# Nanobody variants on a helical face of a phosphopantetheine attachment domain

The binder covers a largely helical surface of its target, a phosphopantetheine attachment site domain from Bacteroidia. Methionine, leucine, valine and alanine side chains form a hydrophobic patch there, bordered by acidic residues.

Target sequence: MDLKEFIEKFAEVIEVEDIESLNGDTDFRDLDEWSSLSVMLLVAFFDEEFEKEIGDSAIKECSTIEDLYKIAIG

Starting nanobody (VHH) sequence: QVQLVESGGGMVQPGGSLRLSCAASGFISYPSVESWVRRAPGKGPEWVSTILESRGLIDYADSVKGRFTISRDNAKNTLYLQMNSLKPEDTALYYCAKIVISKRGLYGYWGQGTQVTVSS

Folding the sequences together gives this model.
Amino acid sequence: MDLKEFIEKFAEVIEVEDIESLNGDTDFRDLDEWSSLSVMLLVAFFDEEFEKEIGDSAIKECSTIEDLYKIAIG
Amino acid sequence: QVQLVESGGGMVQPGGSLRLSCAASGFISYPSVESWVRRAPGKGPEWVSTILESRGLIDYADSVKGRFTISRDNAKNTLYLQMNSLKPEDTALYYCAKIVISKRGLYGYWGQGTQVTVSS
Repeated sequence: MDLKEFIEKFAEVIEVEDIESLNGDTDFRDLDEWSSLSVMLLVAFFDEEFEKEIGDSAIKECSTIEDLYKIAIG
Repeated sequence: QVQLVESGGGMVQPGGSLRLSCAASGFISYPSVESWVRRAPGKGPEWVSTILESRGLIDYADSVKGRFTISRDNAKNTLYLQMNSLKPEDTALYYCAKIVISKRGLYGYWGQGTQVTVSS
């Protein structure tokens, strides 16, 4: 999965309305849609899509969508 | 056939308690995020609480934190919301929601709602 595809999946998971505004440098905590629900959806998404157990602490160390992508592929 | 059915609503005085249930049936075993959402008269949906039981993650809206407790019974596939110290502003139609995450996509499901009315 490349970065563009990851951003599209991220937008679906978080229910971002303006997908066109997103890129790898986007700080996901600045999004109006970001919430504690978003964190739980991301955790479940990583478990299912990438078979990776991403913890709350790992998400806390991330700032941008690309940071999350690097964990997904890495 | 997938179904969510809420129950346990009713009328109660301020300071009272209620326990809501959301029975789920027809779901395949996938990671899922379960929530309670409420809609007060004339207002849009307000998130109340979410649980990802497989990872032990729980959170609450600030307006209910300390008064409401979300939990589930895996054997019965039932989600609960224990509501204590109820206030008139908690009056709403309460829905459970389930988001199933699979490699084929995310699927959201809602129940019919159960009415909670808090008044003197």

Residues are numbered sequentially along each chain, not by an antibody scheme. At the start, binder Val33, Thr50, Leu52, Leu57 and Ile99 cover the patch formed by target Leu37, Met40, Leu41, Val43 and Ala44, while binder Arg55 and Lys103 meet its acidic border.

All structures described here, and all gains, losses and neutral effects, are computational estimates rather than measurements. Each mutant carries replacements in the binder and is compared with the parent sequence, the best design up to that point.

## The hydrophobic patch and its border

The Ser35 to Gly, Ile99 to Leu mutant is predicted to be less able to bind the target. In the parent sequence, Ile99 of CDR3 rests on target Leu41, and Ser35 of CDR1 only grazes target Leu37. Leucine branches differently and glycine loosens the backbone, so either could disturb the fit, but the mutant has no reliable pose to show this.

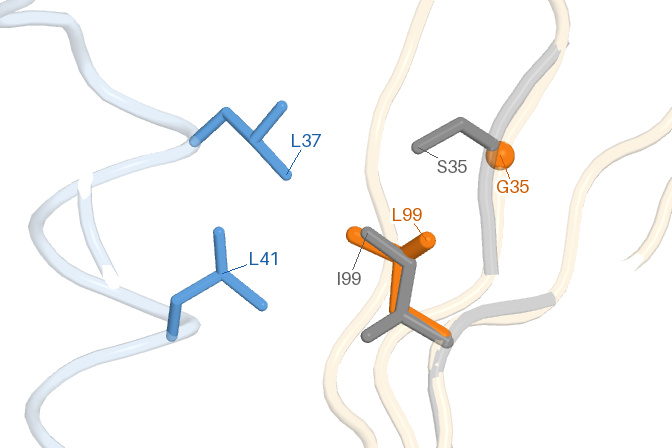
Ile99 to Leu and Ser35 to Gly are overlaid on the parent pose near target Leu37 and Leu41, with old side chains gray, new ones orange and target residues blue. Throughout, dashed lines are the polar contacts of just the one model drawn; the text follows the consensus of the predictions, so the two can differ.

The model indicates that Arg55 to Met with Lys103 to Tyr weakens the interface. Arg55 of CDR2 forms salt bridges with target Asp47 and Glu53 and a hydrogen bond to the backbone of target Ile54. Lys103 of CDR3 bonds to the backbone of target Glu48. The mutant cannot be placed with confidence, but removing positive charge beside an acidic surface is a plausible cost.

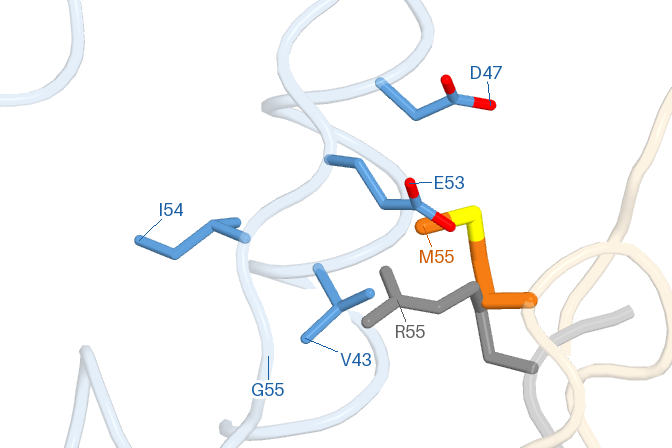
Arg55 to Met is shown with target Val43, Asp47, Glu53 and Ile54.

When Leu52 to Tyr and Asp59 to Leu are introduced, predicted binding declines. In the parent CDR2, Leu52 lies against target Met40, Val43 and Ala44, and Asp59 hydrogen bonds to target Ser36. Tyrosine may be too bulky for the first site, and a leucine side chain cannot hydrogen bond at the second, though the new contacts are unresolved.

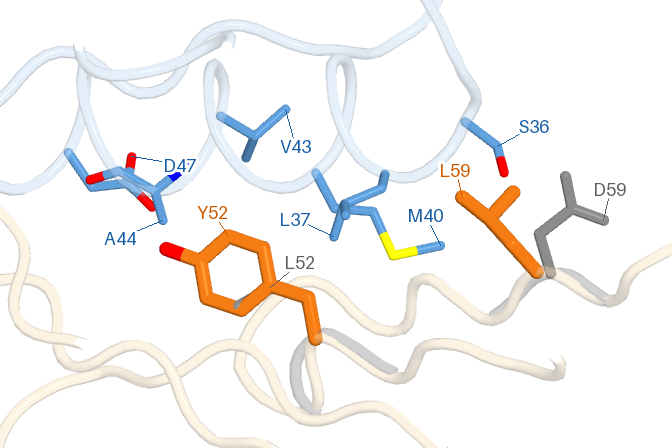
Leu52 to Tyr and Asp59 to Leu are overlaid on the parent pose near target Ser36, Met40, Val43 and Ala44.

The mutant combining Ser35 to Gly, Arg55 to Gly and Ser102 to Tyr is expected to bind less well. The serines make only marginal contact, with target Leu37 and Glu48 respectively, whereas glycine at 55 removes a side chain that pairs with the target's acids. That loss is a likely cause, but it is not isolated and no dependable pose emerges.

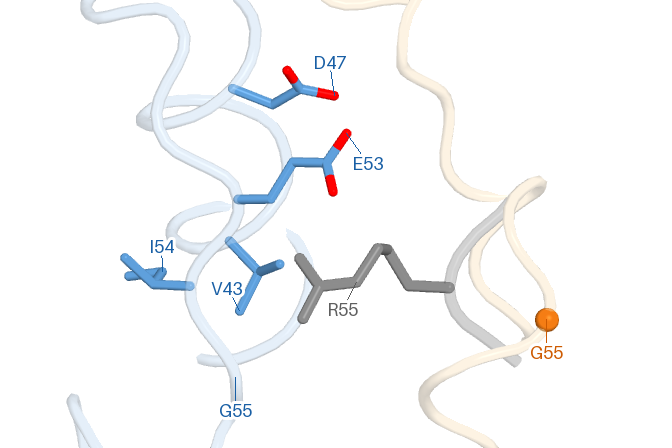
Arg55 to Gly is shown with target Val43, Asp47, Glu53 and Ile54.

According to the model, Val33 to Trp weakens the interface. This CDR1 valine sits against target Met40 and Leu41, in the middle of the patch. The replacement alone is enough to leave the binder without a convincing placement, which suggests too little room for an indole ring.

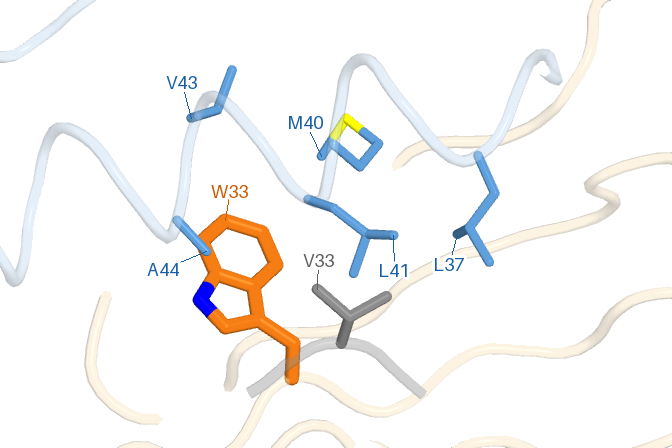
Val33 to Trp is shown with target Leu37, Met40, Leu41, Val43 and Ala44.

With Arg55 to Lys and Ile58 to Asn, predicted binding holds about steady. Lysine keeps the contact with target Val43 and the salt bridge to Asp47, but gives up target Glu53 and Ile54. Binder residue 58 brushes target Met40 in either form. A positive charge near Asp47 appears sufficient in this setting, and the starting design remains the parent sequence.

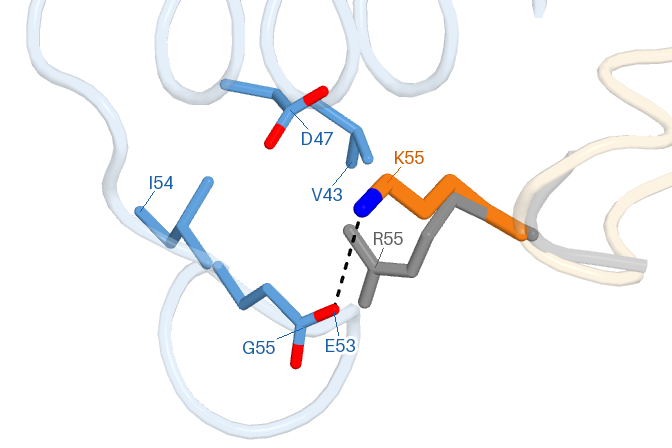
Arg55 to Lys is shown with target Val43, Asp47, Glu53 and Ile54.

The Leu52 to Thr, Arg55 to Leu, Leu106 to Ile mutant is predicted to be a poorer binder. Threonine offers less nonpolar surface to target Met40, Val43 and Ala44, leucine cannot form arginine's salt bridges, and isoleucine reshapes the CDR3 side chain that meets target Val13. The pose is uncertain, and these possible costs cannot be separated.

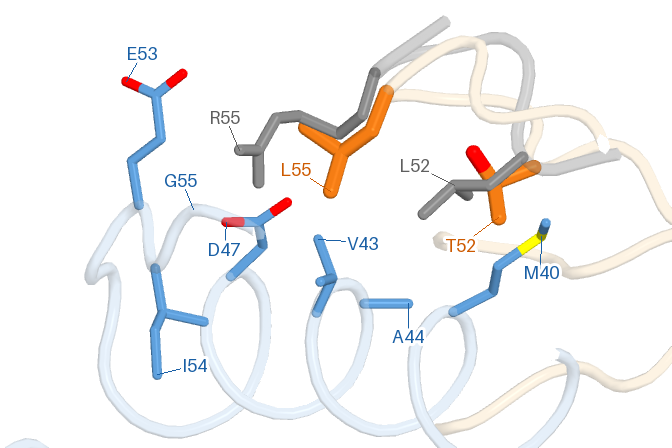
Arg55 to Leu and Leu52 to Thr are overlaid on the parent pose near target Met40, Val43, Ala44, Asp47 and Glu53.

The model finds a weaker interface for Leu57 to Val with Ser102 to Asn. Leu57 of CDR2 reaches target Met40 and Val43, while Ser102 of CDR3 hardly meets target Glu48. The shorter valine may fall short of the patch, although there is no trustworthy structure to confirm it.

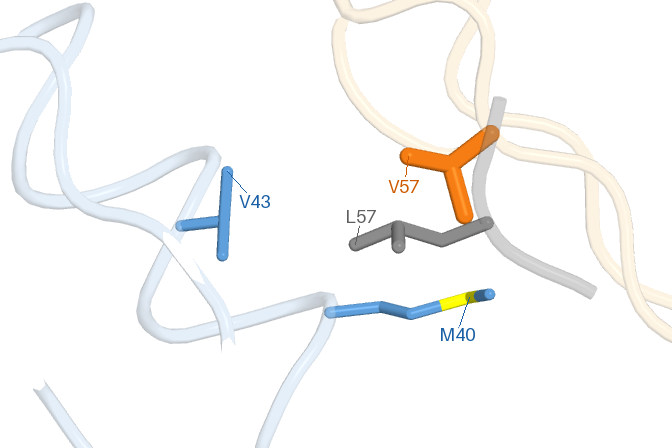
Leu57 to Val is shown with target Met40 and Val43.

When Leu57 to His and Ile99 to Leu enter the parent sequence, computed binding falls. Histidine brings a polar ring where leucine met target Met40 and Val43, and the side chain facing target Leu41 changes shape. Either could spoil nonpolar packing, but the bound arrangement is undetermined.

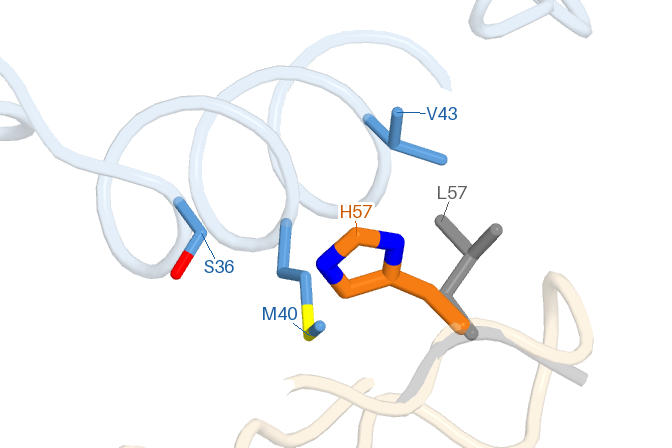
Leu57 to His is overlaid on the parent pose near target Ser36, Met40 and Val43.

The Thr50 to Val, Leu52 to Thr, Leu57 to Val mutant is expected to be less able to bind. All three parent residues touch target Met40, and Thr50 also meets target Leu37. No reliable pose results, and shortening both leucines plausibly costs more than a less polar residue 50 can repay. The parent sequence is still the starting design.

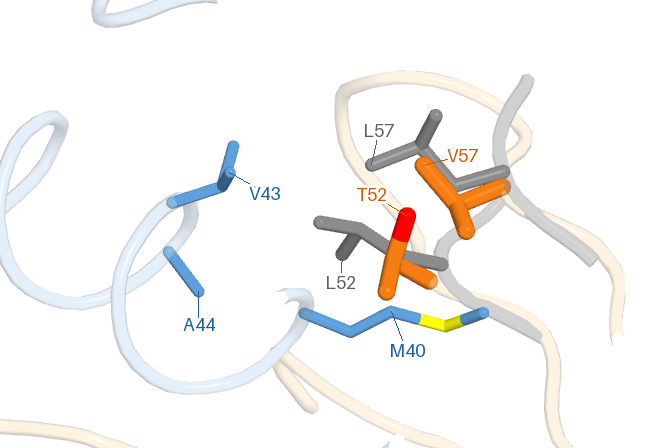
Leu52 to Thr and Leu57 to Val are overlaid on the parent pose near target Met40, Val43 and Ala44.

## CDR1 and CDR3 at the acidic edges

The model indicates that Pro31 to Ile with Gly108 to Arg strengthens the interface. Pro31 only skims target Ala44 and Glu48, whereas isoleucine settles against both and against Asp47. Gly108 has no lasting contact, but arginine reaches target Glu15 and forms a salt bridge. Elsewhere, binder Leu106 gains contact with target Glu12, Arg55 loses target Glu53, and Asp59 loses its hydrogen bond to target Ser36. The added packing and charge pairing apparently outweigh these losses, and both replacements are carried forward.

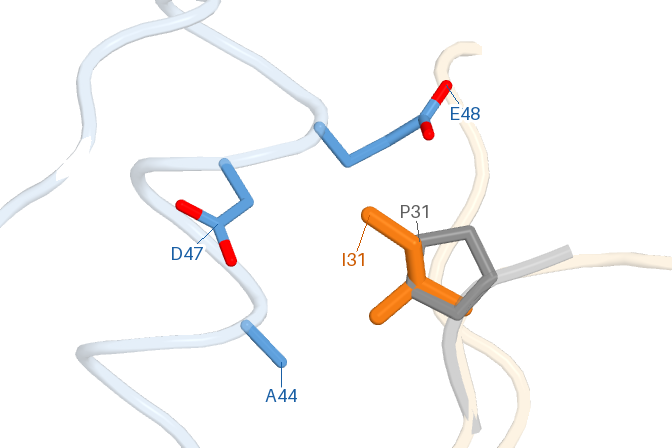
Pro31 to Ile is shown with target Ala44, Asp47 and Glu48.

When Leu106 to Thr is introduced into this new parent sequence, predicted binding improves. Threonine keeps leucine's contacts with target Glu12 and Val13, including a hydrogen bond from its own backbone to Glu12. Binder Ile101 now meets target Leu41 and Phe45, while Thr50 leaves target Leu37 and Leu52 leaves target Met40. A smaller, more polar residue may suit the acidic edge and let CDR3 settle differently, though its own contacts do not explain the gain. Thr106 is retained.

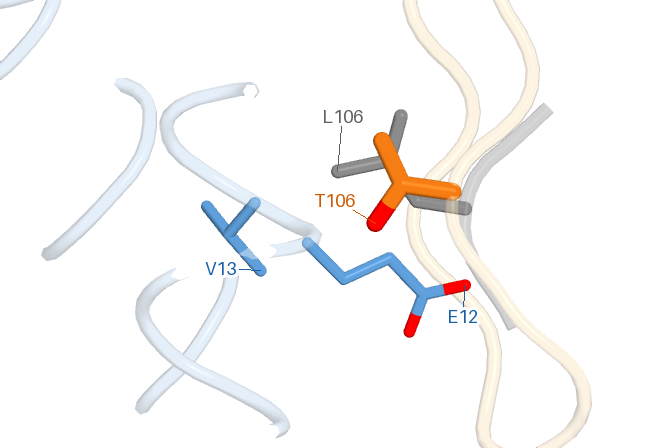
Leu106 to Thr is shown with target Glu12 and Val13.

The Tyr30 to Gly, Arg104 to Glu, Tyr107 to Pro mutant is predicted to be better able to bind. None of these positions holds the target steadily before or after, although Gly30 now grazes target Glu48. Binder Lys103 gains a salt bridge to that glutamate, Ile101 trades target Leu41 for Val13, and Thr106 loses its contact with Val13. The benefit is probably indirect, perhaps through loop shape, and all three replacements join the parent sequence.

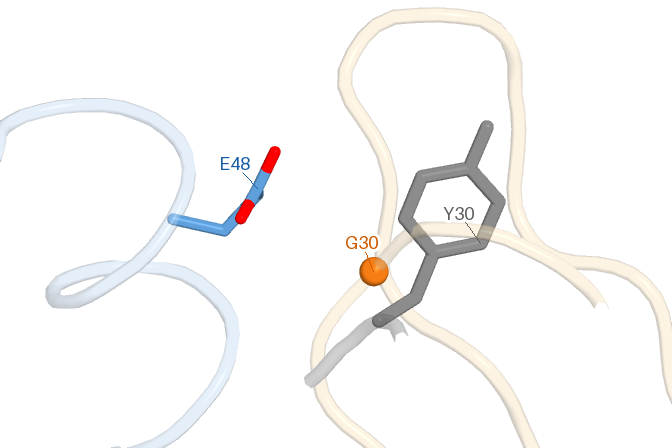
Tyr30 to Gly is shown with target Glu48.

## Contacts across the three loops

In the model, Ile31 to Val, Ser54 to Thr and Ile99 to Leu together weaken the interface greatly. Val31 keeps target Ala44 and Glu48 but no longer reaches Asp47, which binder Thr54 only brushes. Leu99 exchanges firm contact with target Leu41 for glancing contact with Leu41 and Val13. Binder Arg55 also loses target Val43. Looser packing is the likely cost, and an added hydrogen bond from binder Thr106 to target Glu12 does not offset it.

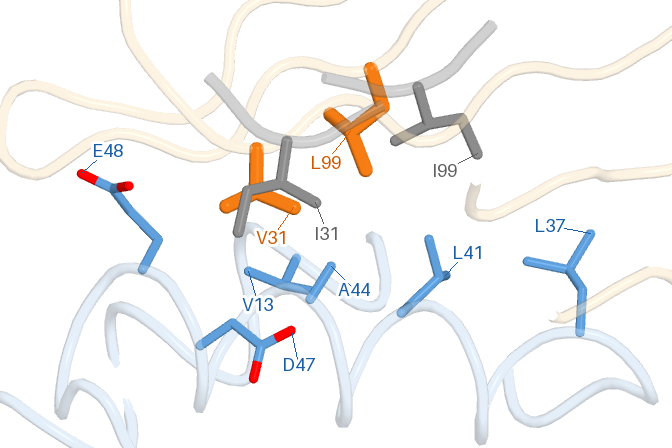
Ile31 to Val and Ile99 to Leu are shown with target Val13, Leu41, Ala44, Asp47 and Glu48.

When Glu104 to Arg restores the original residue, computed binding is about unchanged. Neither side chain engages the target steadily, which fits the tolerance of a charge reversal. The earlier gain therefore more likely comes from Gly30, Pro107 or both. The parent sequence keeps Glu104.

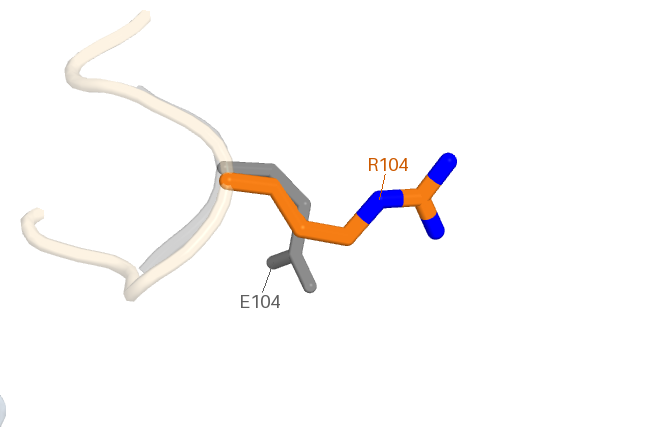
Glu104 to Arg is shown with no target residue close enough to be drawn.

The Gly30 to Tyr, Leu52 to Ile mutant is expected to be far less able to bind. Tyr30 lacks glycine's light touch on target Glu48, and Ile52 meets target Met40 in place of Val43 and Ala44. Binder Arg55 loses target Val43, Ile101 loses target Val13, and Lys103 loses its salt bridge, although Thr106 gains contacts with target Glu12 and Val13. Either the bulk at 30 or the altered branching at 52 could shift the loops.

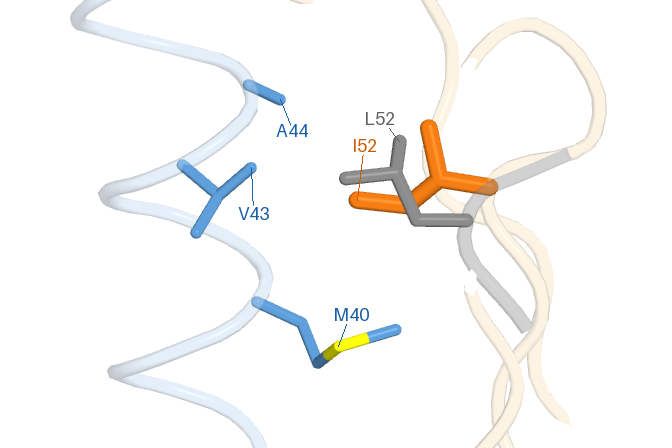
Leu52 to Ile is shown with target Met40, Val43 and Ala44.

The model finds that Ile31 to Val with Thr106 to Asn weakens the interface. Val31 retains only target Ala44. Asn106 loses the backbone hydrogen bond to target Glu12 and sits loosely beside Glu12 and Val13. Binder Ile101 parts from target Val13 and Glu48, and Lys103 gains contact with target Glu49 but loses its salt bridge. Both mutants containing Val31 lose its position's contact with target Asp47, suggesting that isoleucine's extra carbon is useful.

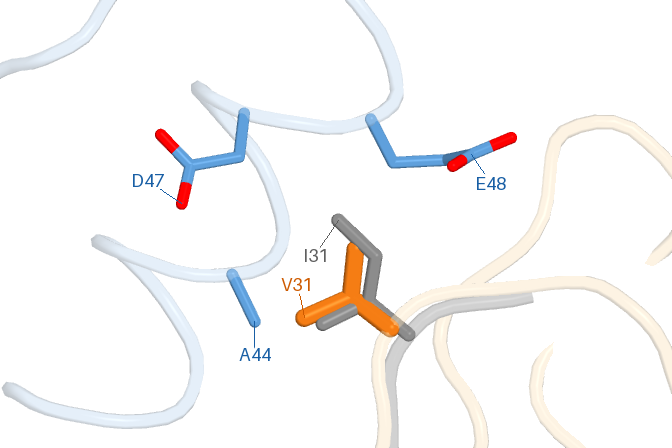
Ile31 to Val is shown with target Ala44, Asp47 and Glu48.

With Arg55 to Lys, Gly105 to Asn and Arg108 to Pro, predicted binding declines sharply. In the parent sequence, Arg108 pairs with target Glu15 and hydrogen bonds to the backbone of target Glu12 and Val13, whereas proline merely skims Glu15. Asn105 loses a faint contact with target Glu12. Also gone are binder Thr106's backbone hydrogen bond, Lys103's salt bridge and Ile101's contact with target Val13. Lys55 pairs with target Asp47 and Glu53 and is tolerated in an earlier mutant, so the CDR3 replacements are the likelier cause.

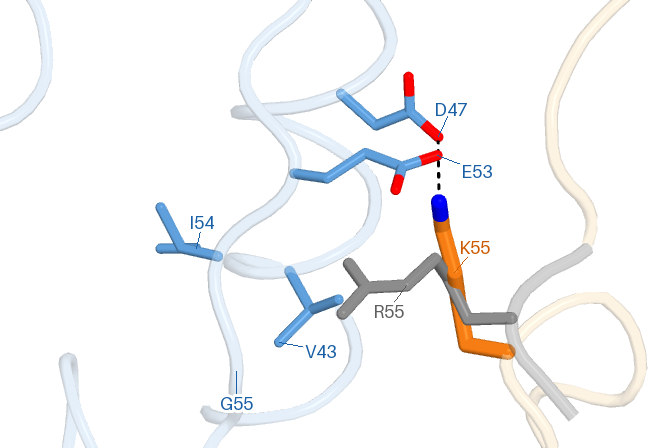
Arg55 to Lys is shown beside target Val43, Asp47, Glu53 and Ile54.

## The whole interface

The best design carries Tyr30 to Gly, Pro31 to Ile, Arg104 to Glu, Leu106 to Thr, Tyr107 to Pro and Gly108 to Arg. It is predicted to bind far better than the start, with moderate confidence in the modelled interface.

Its sequence: QVQLVESGGGMVQPGGSLRLSCAASGFISGISVESWVRRAPGKGPEWVSTILESRGLIDYADSVKGRFTISRDNAKNTLYLQMNSLKPEDTALYYCAKIVISKEGTPRYWGQGTQVTVSS

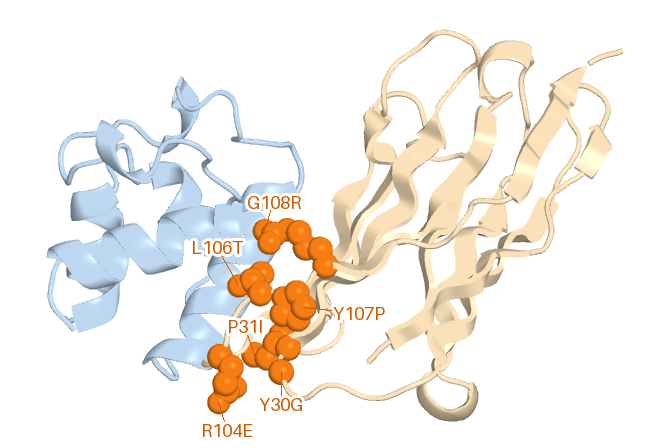
The whole complex is shown with the target pale blue, the binder pale orange and the side chains that differ from the start as orange spheres.

The predictions favor closely fitting, mostly aliphatic side chains over the hydrophobic patch. Binder Val33 and Ile99 meet target Leu41, Thr50 and Leu57 meet target Met40, and Leu52 meets target Val43 and Ala44. Binder Ile101 spans target Val13, Ala44, Phe45 and Glu48, and Ile31 extends the packing to target Asp47.

At the acidic border they favor long, positive side chains: arginine, or possibly lysine, at 55 for target Asp47, lysine at 103 for target Glu48, and arginine at 108 for target Glu15 and the nearby backbone. Threonine is preferred at binder position 106, Gly30 and Pro107 are favored as a pair, and position 104 accepts either charge.

The predictions argue against tryptophan at binder position 33. On the less direct evidence of combined replacements, they also disfavor removing the positive charges that face the target, and shortening, rebranching or adding rings to the aliphatic side chains at 31, 52, 57 and 99.